The target is a cupin from an unclassified Streptococcus, possibly one domain of the protein: MNKNNLFKIINIKELTDVKTPYGWVKPILKNFYLSTTPDFTFGISSLNSGKSQELLHEFSDEIIICISGEFNIYVNNIKYDIHEEECVFIPKGQAYKIENETNAEVKVIYIAFPLAPNPKLGHTYIEKG

The starting design is a helical minibinder of 91 residues: SSEEVEKFVEELEEFFEETGDVKKLAKLVKDYIEEKGATEEEIEEIVEDMIEFLAMLDVKAVVDFLDYLDEMGAIDAKDFYEVAAIVVSQY

In silico complex, binder last:
Amino acid sequence: MNKNNLFKIINIKELTDVKTPYGWVKPILKNFYLSTTPDFTFGISSLNSGKSQELLHEFSDEIIICISGEFNIYVNNIKYDIHEEECVFIPKGQAYKIENETNAEVKVIYIAFPLAPNPKLGHTYIEKG
Amino acid sequence: SSEEVEKFVEELEEFFEETGDVKKLAKLVKDYIEEKGATEEEIEEIVEDMIEFLAMLDVKAVVDFLDYLDEMGAIDAKDFYEVAAIVVSQY
């Protein structure tokens, strides 16, 4: 008898985090699926004090939702302040950079769609001259 | 060589599919690096390919794999945080 995906509740606090240079990430969507997942992903990430490297997503649009704390996003060298419960849409190809100017951990939900053809192609980092 | 590394990675994948033993998997990688005198490029290729393979199966396995290799002195796990985060975020 084939198993189907079923109604499921998970506790994000109990998920394994993967370290990043500036915090951590917890992919979430895969936890709901036994095998294949839809052509998008989402998870939760933390941002410690500091700036990310500038990047873009060549293949994916991205939505970032601030669920705790506050952070800045730089787009076309313009700084935007993002507060709790605010939401950012970043179209594919748009370069951006994120900064946490506070001493508090910032938590965000990210949603990206469609997926890159290959996980390593999901991020393109831009070297700053 | 690149062909030798690819064959080794295939063997690692088969080993993990049969056993699920992340600690032994890390030891196999460490032993290969030391016995073959793997270059920095070869080490990066092996570890990144294993991150991609493990991420499709179990995020915890990715973390444990890197932690074991770091504890064994085979790698500095910090060198792989960014690629691990990129790969797992797509799942």

The binder's third helix pairs Glu48 and Glu52 with the target's Lys120, and its fourth rests against the target's Thr16 and Val18. The fifth lies along the target's Val18 to Pro21, Pro27, His123 and Tyr125, and leads into a short tail near target residues Lys30 and Pro119.

Every structure and outcome here comes from a computer model, with nothing measured at the bench. Each step mutates the template, meaning the best design so far, and is compared with it.

What happens when Glu82Gln and Tyr91Phe are made together? Glu82, in helix 5, touches the target's Pro21 and hydrogen-bonds to its Tyr125, while the terminal Tyr91 lies against target Lys30 and Pro119. Predicted binding is improved, and both mutations enter the template. Gln82 keeps its neighbors without the hydrogen bond, Phe91 keeps Pro119 and a backbone bond to Lys30, and the binder's Asp49 replaces Glu52 in a salt bridge to target Lys120. Lower polarity may suit surfaces beside prolines, but neither mutation can be credited alone.

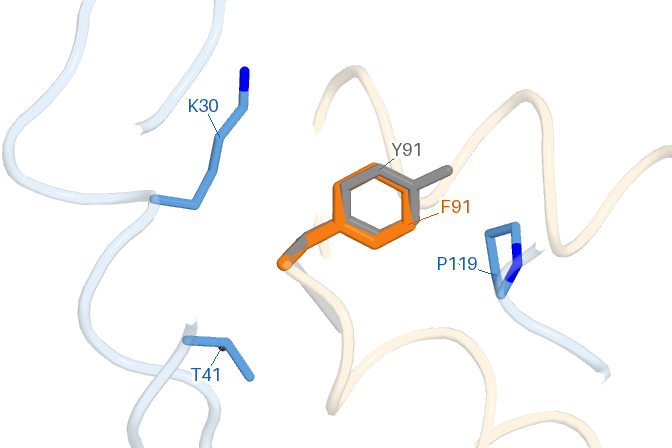
Tyr91Phe, with the old side chain in gray, the new one in orange, and target residues Lys30, Thr41 and Pro119 in blue. In every panel, a dashed line is a polar contact in that particular model; the discussion ignores those that don't recur across predictions.

What does Asp76Asn do in a binder loop that makes no steady contact with the target? It leaves predicted binding essentially unchanged, and the template stands. Asn76 is also out of contact, so the charge here probably matters little.

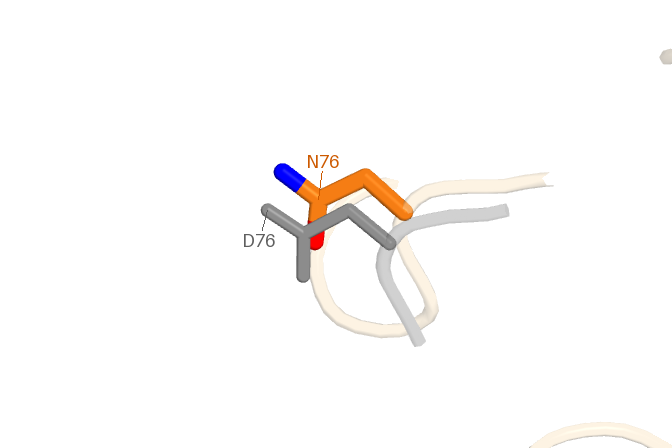
Asp76Asn, with no target residue near enough to draw.

How does the tail respond to Gln90Tyr with Phe91Tyr? Both original residues touch the target's Pro119, and Phe91 also bonds to the backbone of its Lys30. Predicted binding is reduced, so the pair is dropped. Tyr90 spreads over target Leu115, Ala116, Asn118 and Pro119 and hydrogen-bonds to the Ala116 backbone. However, the Lys30 bond goes, and the binder's Tyr81 and Ile86 leave target Thr20 and Lys120, respectively. The new contacts may come at the expense of the fit along helix 5.

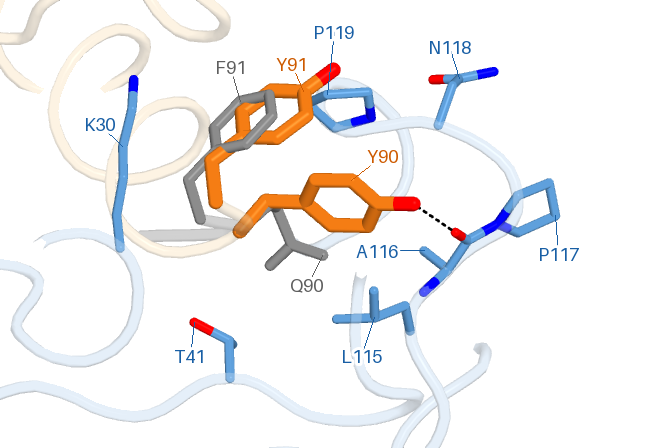
Gln90Tyr and Phe91Tyr, with target Lys30, Thr41 and Leu115 through Pro119.

Now consider Glu48, which reaches from helix 3 to form a salt bridge with the target's Lys120. What follows from Glu48Met? Predicted binding is sharply reduced, and the mutation is discarded. The model can no longer place the binder with confidence, leaving no contacts to interpret. A hydrophobic side chain may be ill suited to this polar spot.

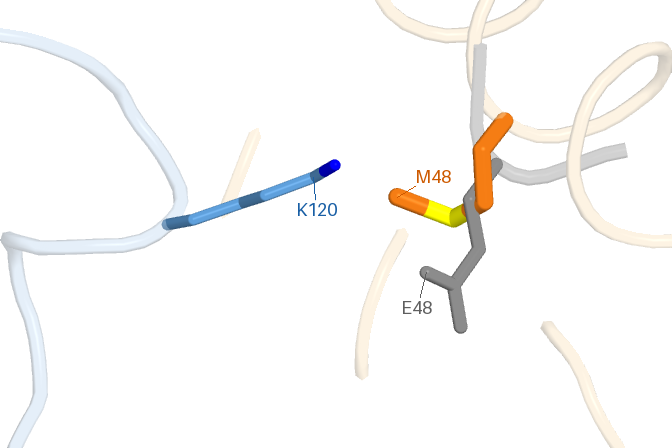
Glu48Met beside target Lys120.

What about shortening two side chains, with Val59Ala and Gln82Asn? Val59, in helix 4, touches the target's Thr16 and Pro27, and Gln82 touches its Pro21 and Tyr125. Again predicted binding is greatly reduced, and neither mutation is kept. No reliable complex emerges. Either shorter residue might fail to reach its partners, and this step cannot tell which is responsible.

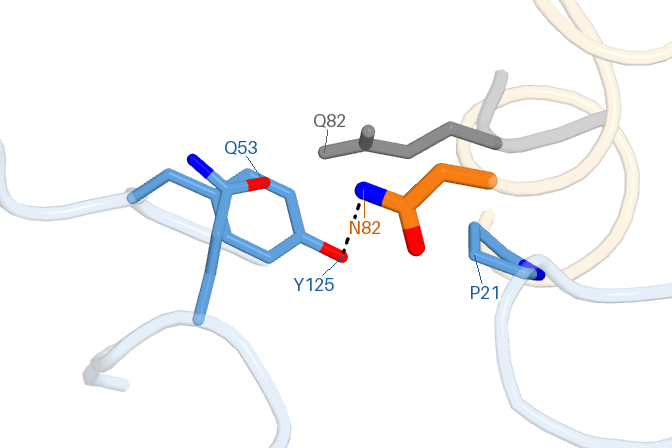
Gln82Asn with target Pro21, Gln53 and Tyr125.

Suppose Glu48Arg reverses the charge of the residue paired with the target's Lys120. What then? Predicted binding is about the same, and the template retains Glu48. Arg48 makes no steady contact, and the binder's Asp49 also loses its bridge to Lys120. Helix 5 gains hydrogen bonds from Gln82 to target Tyr125 and from Ser89 to target Tyr110, which may compensate. The salt bridge thus looks dispensable, and its loss alone is unlikely to explain the methionine result.

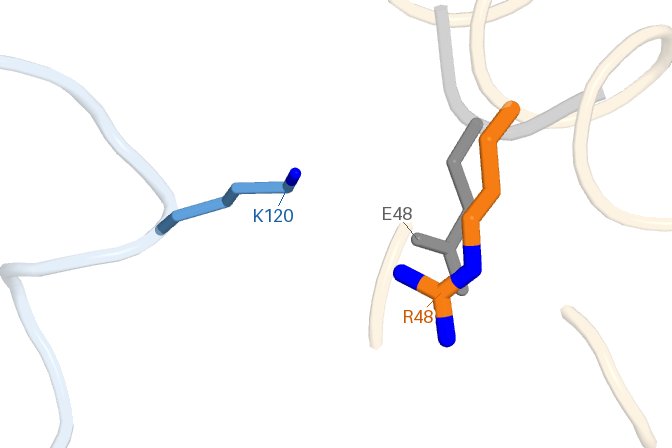
Glu48Arg beside target Lys120.

How much difference does one extra carbon make in Val88Ile? Val88, in helix 5, sits against the target's Val18 and Pro27. Predicted binding is heavily reduced, and valine stays. The model finds no trustworthy arrangement for the pair. A plausible reading is that this hydrophobic patch fits valine closely and has no room to spare.

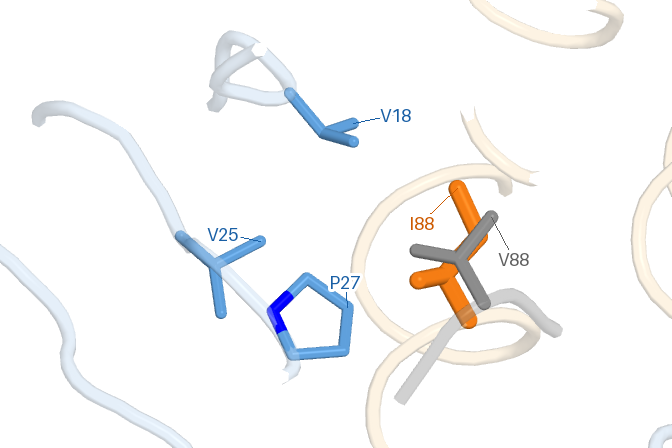
Val88Ile with target Val18, Val25 and Pro27.

In helix 3, Met56 is linked to the target's Lys30 by a backbone hydrogen bond. Where does Met56Lys take us? Predicted binding is effectively unchanged, so the template is left alone. Lys56 makes the same bond, as one might expect of a contact that does not use the binder's side chain.

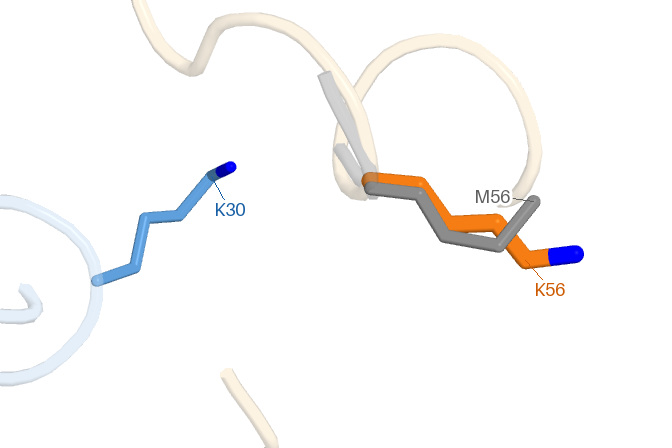
Met56Lys near target Lys30.

What comes of Val87Ala, which trims a helix 5 residue resting on the target's Pro119? Predicted binding is improved, and Ala87 is carried forward. The alanine only grazes Pro119, but the binder's Ile86 now meets that proline in place of target Lys120. Phe91 trades its backbone bond to target Lys30 for contact with target Thr41, and Glu52 takes back the Lys120 salt bridge from Asp49. The smaller side chain probably lets the end of the helix settle differently.

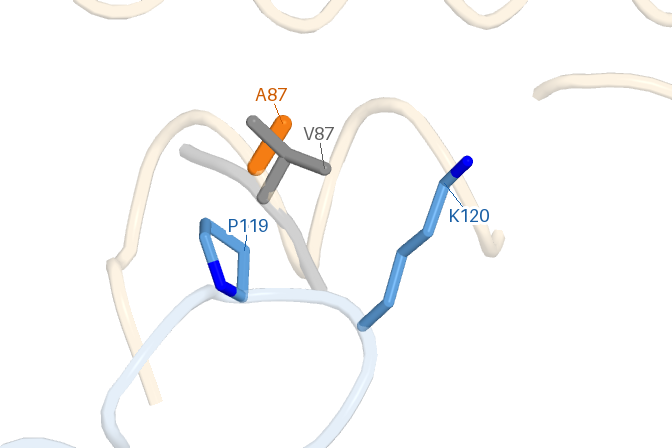
Val87Ala with target Pro119 and Lys120.

Ala84, on the same helix, just brushes the target's Val18. What is the effect of Ala84Leu? Predicted binding is strongly reduced, and the template keeps its alanine. The binder's position becomes uncertain in the model. Light contact need not mean spare room, and leucine may crowd either the target or the binder's own helices.

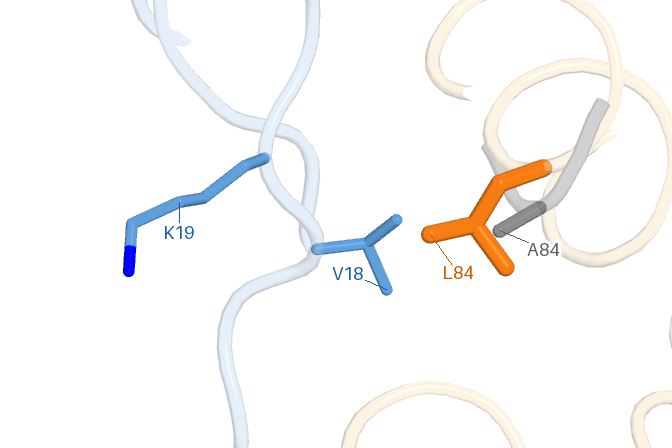
Ala84Leu with target Val18 and Lys19.

And what of Ala85Met, one position along? Ala85 makes only glancing contact with the target's Val18, Lys19, Thr20 and Val25. Here predicted binding is improved, and Met85 joins the template. The methionine lies against Thr20, while the binder's Tyr81 gains contact with target Pro21. A flexible, nonpolar chain seems able to fill space along this target loop that alanine leaves empty.

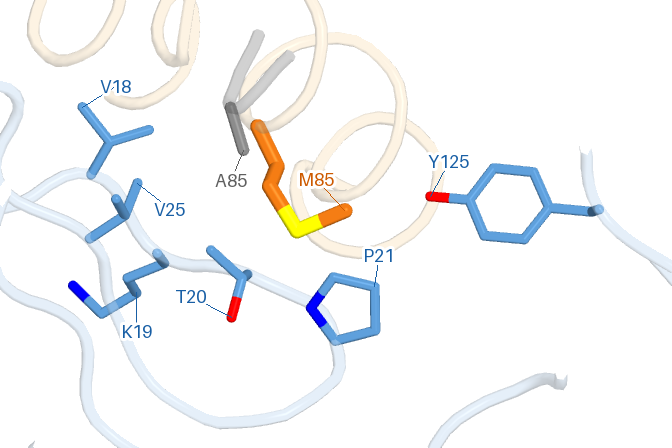
Ala85Met with target Val18 through Pro21, Val25 and Tyr125.

What does Ala55Val do in helix 3, where Ala55 has a backbone hydrogen bond with the target's Lys30? It reduces predicted binding and is set aside. Val55 has no steady contact, and the binder's Phe91 comes away from target Thr41, His57 and Glu62. Valine is bulkier than alanine and less comfortable in a helix, so it may disturb the local geometry and, through that, the tail.

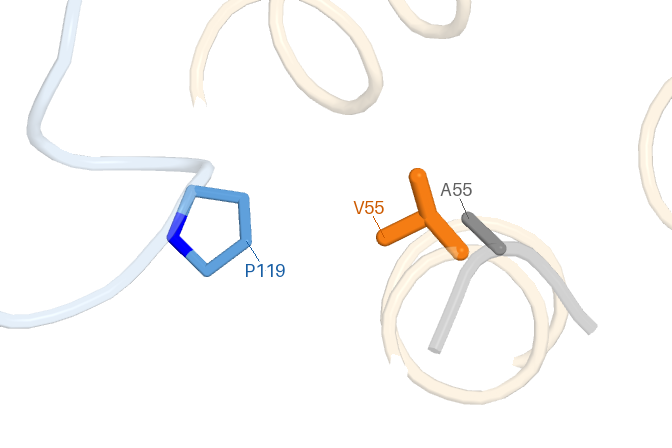
Ala55Val with target Pro119.

How does Gln82Met fare at the position touching the target's Pro21 and Tyr125? There is no real change in predicted binding, and Gln82 remains. Met82 touches the same residues, although the binder's Ile86 loses contact with Tyr125. Since the two side chains have similar reach, length may count for more here than the amide group.

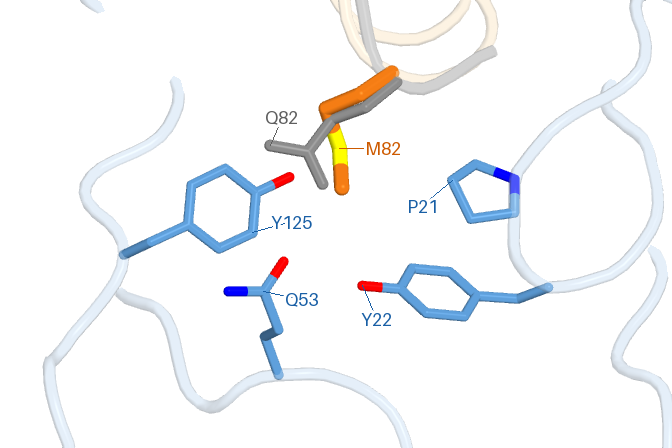
Gln82Met with target Pro21, Tyr22, Gln53 and Tyr125.

What if Val88Phe brings an aromatic ring to the spot where valine meets the target's Val18 and Pro27? Predicted binding is greatly reduced, and the mutation is not adopted. Phe88 keeps those partners and adds target Lys30, but the binder's Phe91 loses target Thr41, His57 and Glu62. Taken with the isoleucine result, this suggests that extra bulk at 88 keeps the helix end from seating.

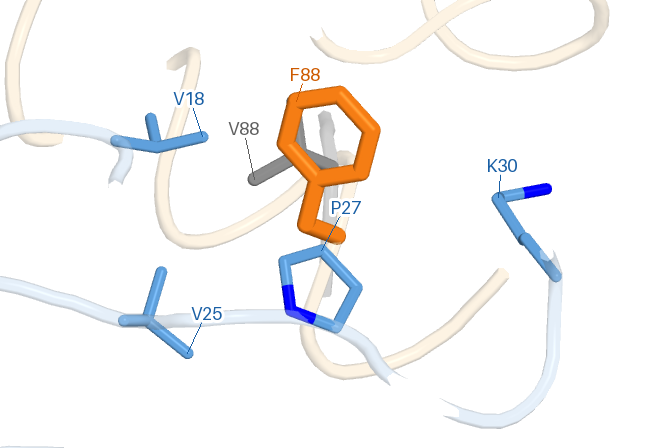
Val88Phe with target Val18, Val25, Pro27 and Lys30.

Next, Ala87Asp puts an acid where alanine skims the target's Pro119, close to its Lys120. How does that play out? Predicted binding is severely reduced, so Ala87 stays. The model settles on no dependable complex. Pressing a carboxylate against a proline ring would cost it water without supplying a partner, and aspartate also favors helices less than alanine does.

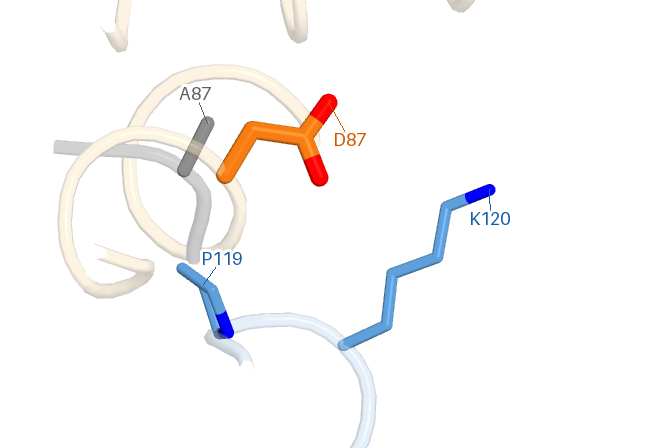
Ala87Asp, laid onto the earlier design's pose, with target Pro119 and Lys120.

Val83 belongs to helix 5 but has no steady contact with the target. What should we expect from Val83Thr? Predicted binding is improved, and the template takes on Thr83. The threonine is no more in contact than the valine was. Yet the binder's Phe91 leaves target Thr41, meets Gly122 and forms hydrogen bonds involving the backbone with target Ser60 and Ala116. That tighter seating may account for the gain, though the contacts do not show how position 83 brings it about.

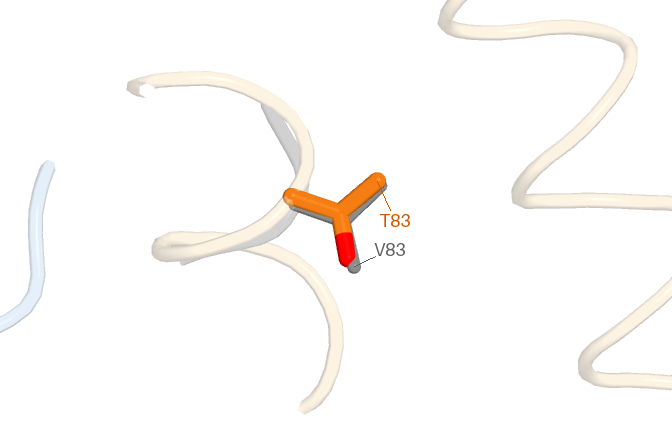
Val83Thr, with no target residue close enough to appear.

What results from combining Gln82Trp and Gln90Ser? Gln82 touches the target's Pro21 and Tyr125, and Gln90 its Pro119. Predicted binding is reduced by a wide margin, and both glutamines are retained. Trp82 extends to target Tyr22 and Gln53, and Ser90 hydrogen-bonds to the Pro119 backbone. Meanwhile the binder's Phe91 moves onto Pro119 and loses target His57, Ser60 and Glu62. Unseating that ring probably outweighs the gains, although either mutation could be the cause.

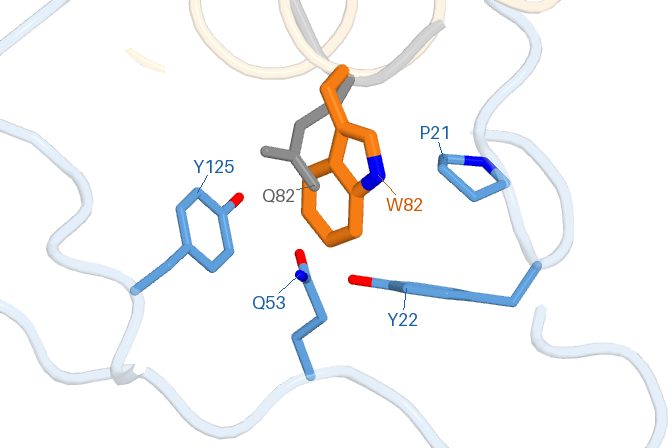
Gln82Trp with target Pro21, Tyr22, Gln53 and Tyr125.

In the template, Met85 lies against the target's Thr20 and Tyr22. What does Met85Lys, similar in length but charged, do there? It greatly reduces predicted binding, and methionine is kept. Lys85 holds on to Thr20 alone, the binder shifts, and its Phe91 loses target Ser60, Ala116 and Gly122. The space that accepts methionine appears to be a poor home for a positive charge.

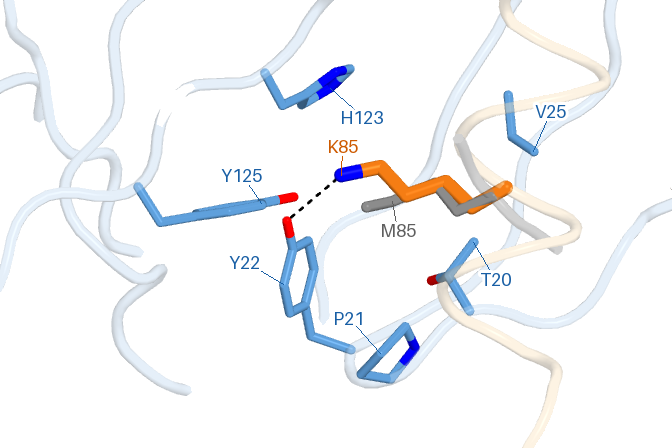
Met85Lys with target Thr20 through Tyr22, Val25, His123 and Tyr125.

How does helix 4 take Val63Leu, where valine touches the target's Thr16 and Val18? Predicted binding is steeply reduced, and Val63 is preserved. The model gives no convincing placement for the binder. Leucine is just as nonpolar, so its longer, differently branched shape is the likelier problem.

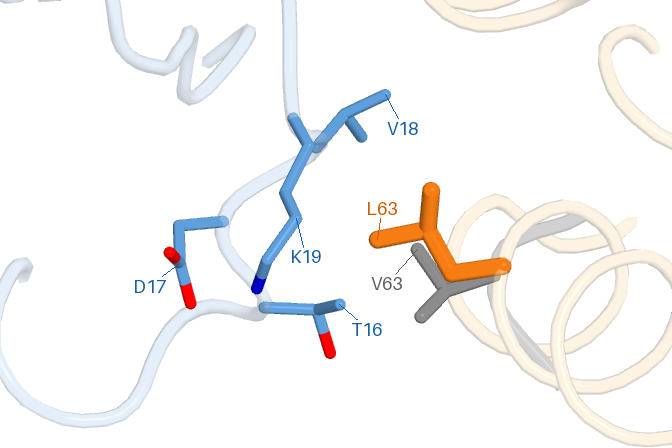
Val63Leu, laid onto the earlier design's pose, with target Thr16 through Lys19.

The best design overall carries Glu82Gln, Val83Thr, Ala85Met, Val87Ala and Tyr91Phe. Its interface is modelled with confidence, and its predicted binding is greatly improved over the start.

Its sequence is: SSEEVEKFVEELEEFFEETGDVKKLAKLVKDYIEEKGATEEEIEEIVEDMIEFLAMLDVKAVVDFLDYLDEMGAIDAKDFYQTAMIAVSQF

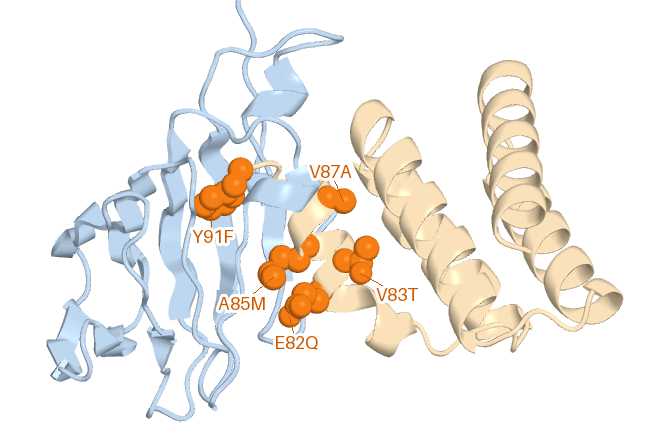
The final complex, with the target in pale blue, the binder in pale orange and the side chains that differ from the start as orange spheres.

So what does this target want from a binder? The predictions favor a closely fitted helix 5 ending in a well-seated aromatic ring. Phe91 sits among the target's His57, Glu62, Tyr110, Ala112, Gly122 and His123, with hydrogen bonds to its Ser60 and Ala116, and several setbacks coincide with the loss of some of these contacts. Along the helix, the model prefers a flexible, nonpolar methionine at 85 against target Thr20 and Tyr22, and accepts either glutamine or methionine at 82 against target Pro21 and Tyr125. Threonine is favored at 83, apparently indirectly. The binder's Tyr81, Ile86, Ser89 and Gln90 complete this face, while Glu52 pairs with target Lys120.

Elsewhere the predictions favor compact side chains: valine at binder positions 63 and 88, around the target's Val18, and alanine at 55, 84 and 87. Val59 adds contact with target Pro27. The changes to avoid are extra bulk at those compact positions, lysine at 85, aspartate at 87 and methionine at 48, along with any new contact gained by dislodging Phe91.